# Mutational analysis of a minibinder against a RelE/ParE family toxin

Target sequence: MDKLYATKKLEEICTDEKKCRRMRPDIAKGIKLRHNALETAYDLDDLTSLDLGGRWHQLHGNRKNQWAGKLTKNYRIIVEPINGSIKVTEIEKTTDKASAIKVISIEDYH

Starting binder sequence: SELERRERHIEKQLKKTQARIAAGQADFAGMSEAEKKANLEDFEEEDRQEKGWEAFALINLKRVREALRRAAQ

In silico complex, binder last:
């Protein structure tokens, strides 16, 4: 999937493995695995079937538009689907309609 | 069509998955014996997951191609 990031720091730790291992050695392996699964998946439905190790699940209540994937026993990566982007699919020379997601946060579920 | 988009996505991601498998195996093979011992469990977990993703992609690509052939009748 195409990916956006809520902050520059999230983008750095998700896309730069060496920097991630230096800054967050505690979760770097999980980030690599979940981020590669997000790259590979066509959409969220595909992701949940493809990445069983991520234990992807939808959040509840005010967060029902968000999905959580496992990084460690206590840490999760939070993403949300990007809806309604017409610009990506109809104006491009090559129509790539792979779904897009935004990486929102890394959270301690302790 | 949605099936054609899905086919192109799977083909693209299959190539990327296969490249990551090859790169991970080459990196591990290039390690010293001490490094291999320290990294064996992590390497095996990553290799297993990527190979699972490869297998899933191959199955889905076959299914999508079959559906496309039926739609062309």
């Amino acid at each position: 999937m195409d990916k956006l990031y809520a902050t520059k720091k999230l983008e750095e730790i998700c896309t730069d493995e060496k920097k991630c291992r230096r800054m967050r050695p505690d979760i770097a392996k999980g980030i690599k695995l979940r981020h590669n699964a997000l790259e590979t998946a066509y959409d969220l439905d595909d992701l949940t079937s493809l990445d069983l190790g991520g234990r992807w699940h939808q959040l509840h209540g005010n967060r029902k538009n968000q999905w959580a994937g496992k990084l460690t026993k206590n840490y999760r990566i939070i993403v949300e689907p990007i809806n309604g982007s017409i610009k990506v699919t109809e104006i491009e020379k090559t129509t790539d309609k792979a779904s897009a997601i935004k990486v929102i946060s890394i959270e301690d579920y302790h | 069509s949605e099936l054609e988009r899905r086919e192109r996505h799977i083909e693209k991601q299959l190539k990327k998955t296969q490249a990551r498998i090859a790169a991970g195996q080459a990196d591990f093979a290039g390690m010293s014996e001490a490094e291999k011992k320290a990294n064996l469990e992590d390497f095996e977990e990553e290799d297993r997951q990527e190979k699972g993703w490869e297998a899933f992609a191959l199955i889905n690509l076959k299914r999508v191609r079959e559906a496309l052939r039926r739609a062309a009748q």

The target was a type II toxin-antitoxin system RelE/ParE family toxin from Coriobacteriales, or possibly one domain of it. Two helices of the 73-residue binder formed the interface. Helix 1 lay against target residues N36 and E39 to D43, while helix 2 ran past target K29, K32, L33, S49 and L50.

All structures and binding changes were predicted computationally, and none was confirmed by measurement. Each variant was built from, and compared with, the best design up to that point, called the working design.

## 1. T17I

Of the starting design and the T17I variant, the variant was the better predicted binder. On helix 1, threonine had only grazed target T40, whereas isoleucine packed against it, plausibly because the larger nonpolar side chain could reach the T40 methyl group. The variant became the working design.

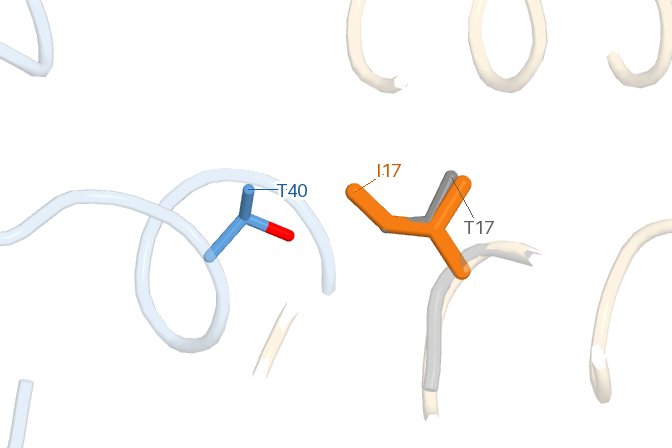
T17I beside target T40, with the old side chain in gray, the new one in orange and the target in blue. Each close-up shows one of several predicted models, with close polar atoms joined by dashes; the text counts only contacts that most of the models share.

## 2. R20E

R20E, also on helix 1, severely hurt predicted binding. Arginine had packed on target N36 and hydrogen-bonded to T40, but the glutamate variant could not be placed reliably on the target. A shorter, acidic side chain probably could not replace those contacts and may have been repelled by target E39. R20 was retained.

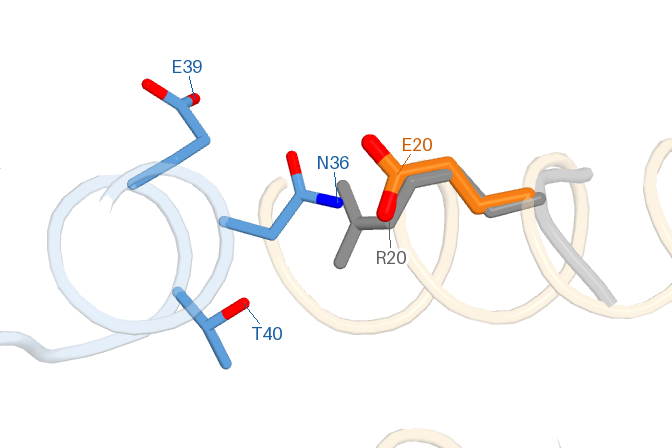
R20E near target N36, E39 and T40, with the variant laid onto the earlier design's pose.

## 3. E45K

When E45K was introduced into helix 2, modelled binding weakened sharply. Glutamate had packed against target K29 in a salt bridge, while lysine merely brushed target L33. Binder E50 gained a hydrogen bond to target N36, but binder R6 and F56 each lost a contact. A positive charge facing K29 was the likely problem, and the mutation was discarded.

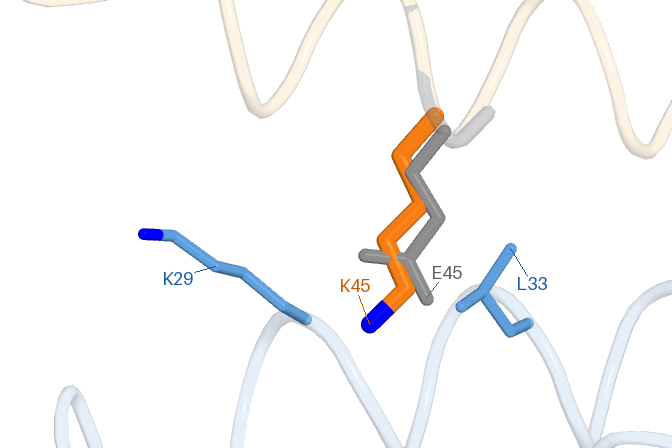
E45K with target K29 and L33.

## 4. I10Y

The predicted interaction benefited from I10Y. Isoleucine on helix 1 had made no lasting contact with the target. Tyrosine packed on target Y42 and hydrogen-bonded to D46, a pairing suited to an aromatic ring tipped with a hydroxyl. Binder F56 also came to rest on D46. The mutation joined T17I in the working design.

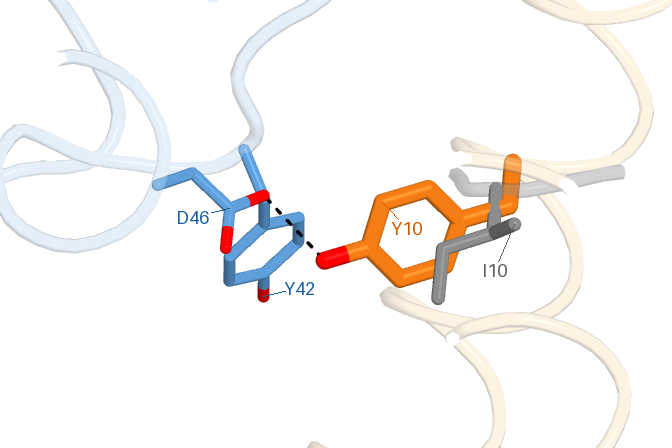
I10Y with target Y42 and D46.

## 5. H9W

H9W loosened the binder's computed grip. Histidine on helix 1 had hydrogen-bonded to the backbone of target T40, A41 and Y42 while packing on the latter two. Tryptophan kept that packing and reached target M1, but preserved only the bond to T40. Binder Q13 also lost its hold on target E39, suggesting that the bulkier ring disturbed a close polar fit. H9 was kept.

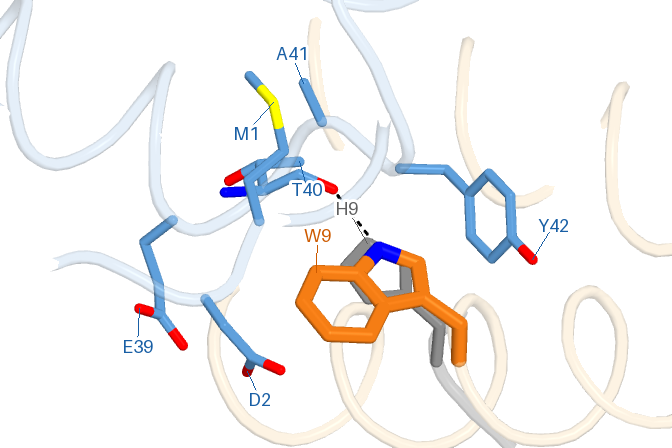
H9W among target M1, D2 and E39 to Y42.

## 6. Q49E

Between the working design and the Q49E variant, neither was the clearly better predicted binder. Both side chains packed from helix 2 onto target L33, which binder E45 now touched too. Glutamate lacked the earlier hydrogen bond to target R34 and sat near the like-charged D51, apparently at little net cost. The mutation was not adopted.

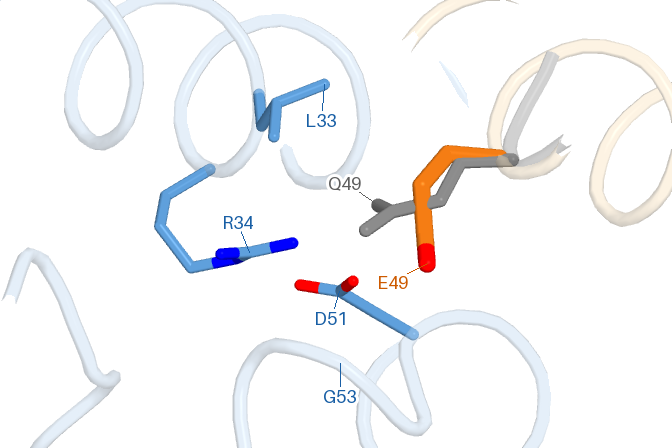
Q49E with target L33, R34, D51 and G53.

## 7. Q13M

Q13M did serious harm to predicted binding. Glutamine on helix 1 had hydrogen-bonded to both the side chain and the backbone of target E39. Methionine preserved the packing on E39 and T40 but made neither bond, and binder Y10 slipped off target Y42. Filling the space seemed insufficient without the amide, and Q13 stayed.

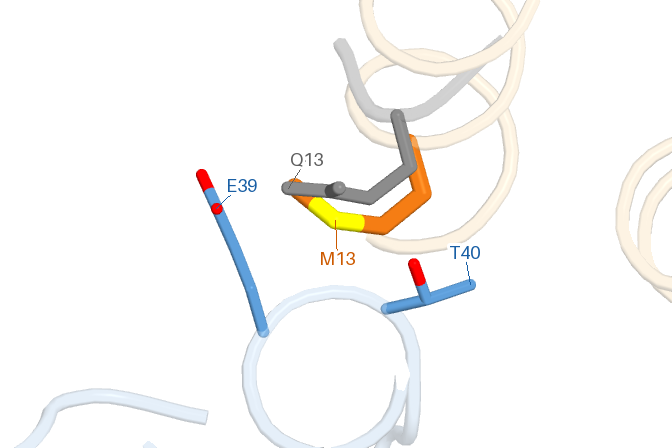
Q13M against target E39 and T40.

## 8. K12R

With K12R in place, binding was expected to stay about the same. Neither lysine nor arginine at this helix 1 position engaged the target consistently, and the exchange conserved the charge. The working design was unchanged.

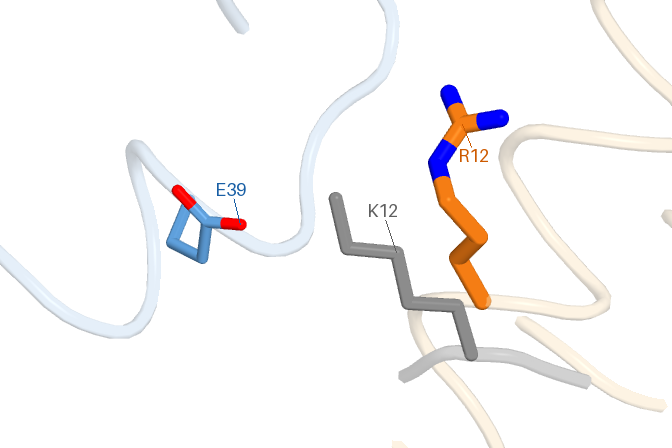
K12R shown with target E39.

## 9. E46K

The modelled interaction suffered greatly from E46K. Glutamate on helix 2 had packed on target K32 and formed a salt bridge with it. Lysine instead paired with target E17, close to the like-charged R21. Binder R5 picked up target D96, but binder R20 left target N36 and binder D42 left target K29. The charge reversal appeared to unsettle this basic part of the site, and it was rejected.

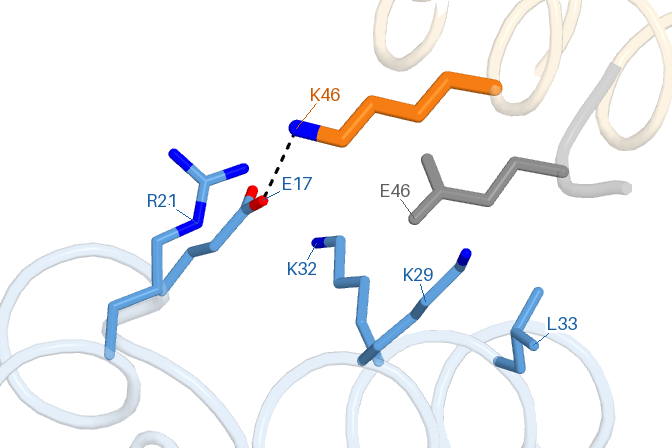
E46K with target E17, R21, K29, K32 and L33.

## 10. Q13L

Q13L greatly slackened the predicted hold on the target, and no dependable bound arrangement emerged. Leucine, like methionine, could not supply glutamine's hydrogen bonds to target E39. Together the two variants implied that this position needed polar bonding as well as packing. Glutamine again remained.

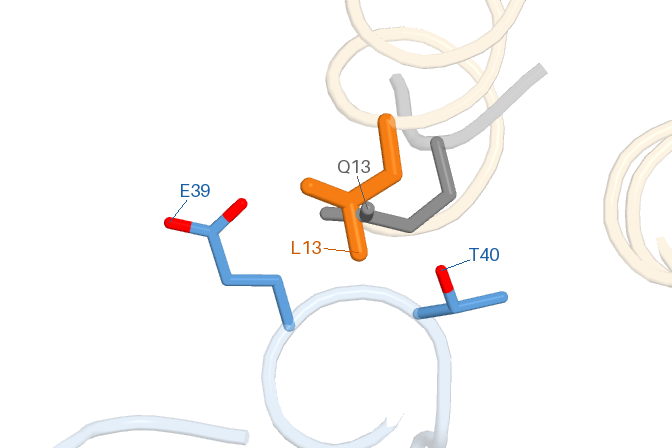
Q13L with target E39 and T40.

## 11. A57L

Of the working design and the A57L variant, the latter was predicted to bind better. Alanine on helix 2 had no persistent target contact, while leucine reached T40, probably adding nonpolar packing where there had been room to spare. Binder R6 also gained a salt bridge with target D46. The mutation was carried forward with T17I and I10Y.

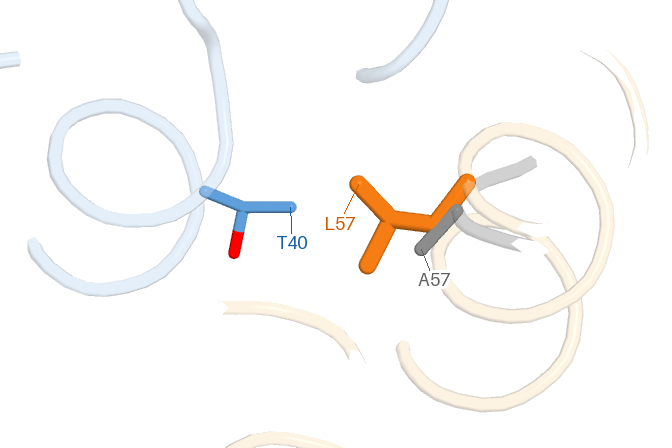
A57L beside target T40.

## 12. Y10M

Y10M made little difference to computed binding. Methionine gave up tyrosine's packing on target Y42 and D46 and its hydrogen bond to D46, and binder E45 lost its salt bridge with target K29. New contacts, from binder I17 to target T40 and from binder E50 to target N36, may have compensated. Despite its earlier benefit, tyrosine thus seemed replaceable in this background, although it was kept.

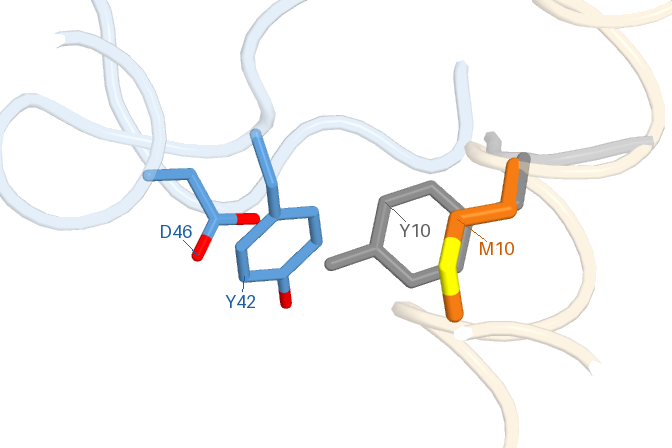
Y10M with target Y42 and D46.

## 13. F56M

On introduction of F56M, predicted binding held roughly steady. Phenylalanine on helix 2 had covered target D46, S49 and L50, none of which methionine held consistently. Binder N60 gained a hydrogen bond to D46, while the salt bridges from binder R6 to D46 and from binder E45 to target K29 disappeared. The contacts did not explain why these losses cost so little. F56 remained.

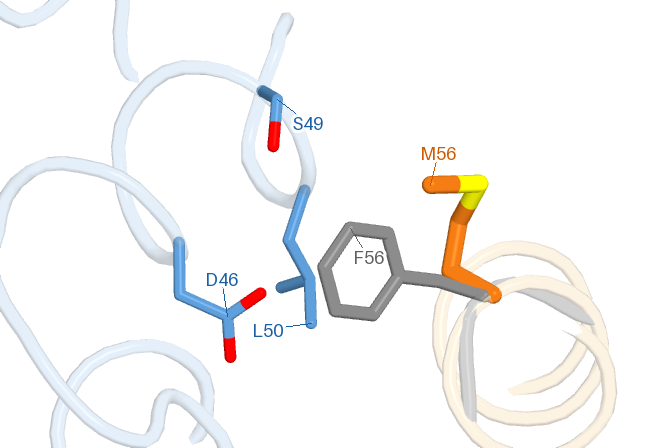
F56M with target D46, S49 and L50.

## 14. H9L

The predicted interaction deteriorated badly with H9L. Leucine packed only on target Y42 and made none of histidine's three backbone hydrogen bonds. Tryptophan, which kept one, had suffered less, so bonding to this target loop was probably the main contribution of position 9. Histidine was retained.

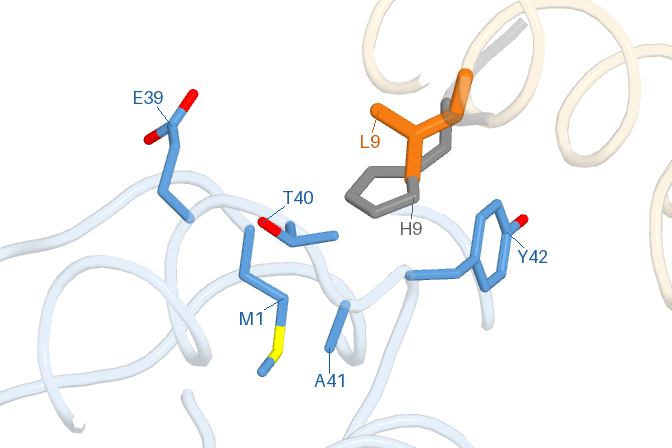
H9L among target M1 and E39 to Y42.

## 15. D42G

D42G left the modelled grip much as it was. Aspartate on helix 2 had formed a salt bridge with target K29, which glycine scarcely contacted, and the bridge from binder E45 vanished as well. These ion pairs appeared to contribute little, as is common for charges exposed to water. The mutation was not taken forward.

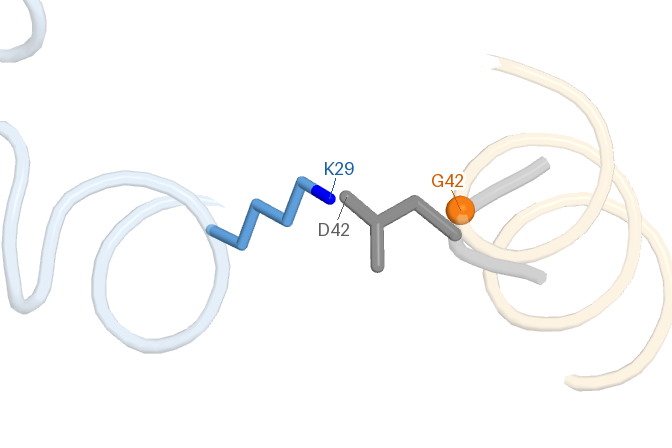
D42G beside target K29.

## 16. R5W

Neither the working design nor the R5W variant had a clear predicted advantage. Arginine on helix 1 had packed on target Y42, and tryptophan did so while also reaching target D96 and K97. Those charged neighbours may have offered little to a largely nonpolar ring. R5 stayed.

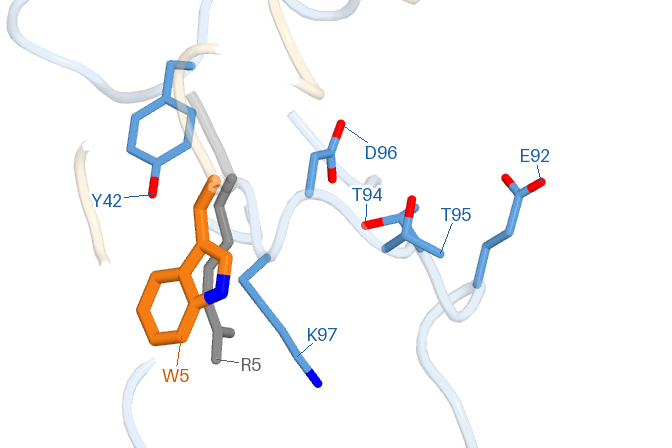
R5W with target Y42, E92 and T94 to K97.

## 17. E45D

E45D had no appreciable effect on predicted binding. The shorter aspartate lost the salt bridge with target K29 and found no other stable partner. Since the bridge was dispensable here, the damage from E45K more likely arose from the added positive charge than from the missing ion pair. E45 was kept.

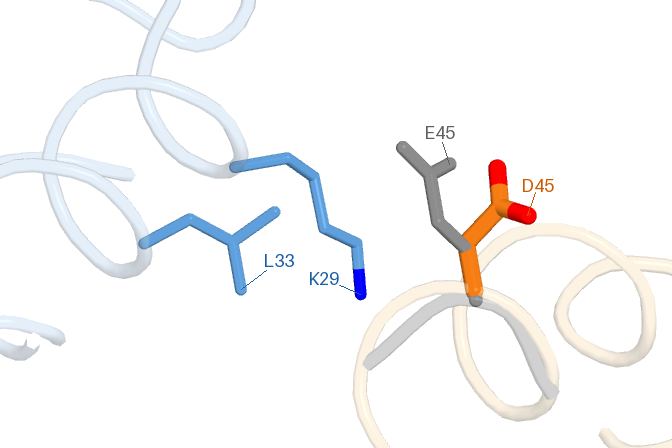
E45D with target K29 and L33.

## The resulting design

The best design overall combined I10Y, T17I and A57L. It was predicted to bind far better than the starting design, with a confidently modelled interface, although I17 was not among its steady target contacts.

Final binder sequence: SELERRERHYEKQLKKIQARIAAGQADFAGMSEAEKKANLEDFEEEDRQEKGWEAFLLINLKRVREALRRAAQ

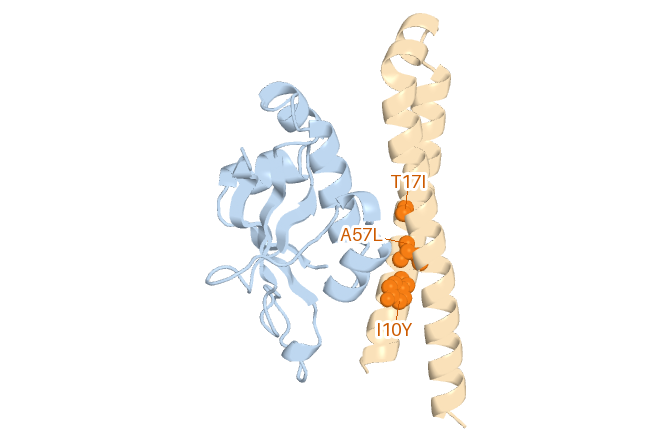
The final complex, with the target in pale blue, the binder in pale orange and the side chains that differ from the start as orange spheres.

## What the target wanted from a binder

The predictions favored a polar core on helix 1: histidine at binder position 9 for the backbone of target T40 to Y42, glutamine at 13 for target E39, and arginine at 20 for target N36 and T40. Around it they favored larger nonpolar side chains near target T40, namely isoleucine at 17 and leucine at 57. Tyrosine at 10 helped beside target Y42 and D46, though methionine later served about equally. Binder W53 lay on target L33, N36, A37 and L50 but was never varied.

On helix 2, the predictions favored acidic residues at binder positions 45 and 46, facing target K29 and K32, even though the salt bridges to K29 were expendable. Binder positions 5, 12, 42, 49 and 56 tolerated the single mutation tried at each. The changes to avoid, on this computed evidence, were hydrophobic replacements at 9 or 13, an acid at 20, and a positive charge at 45 or 46.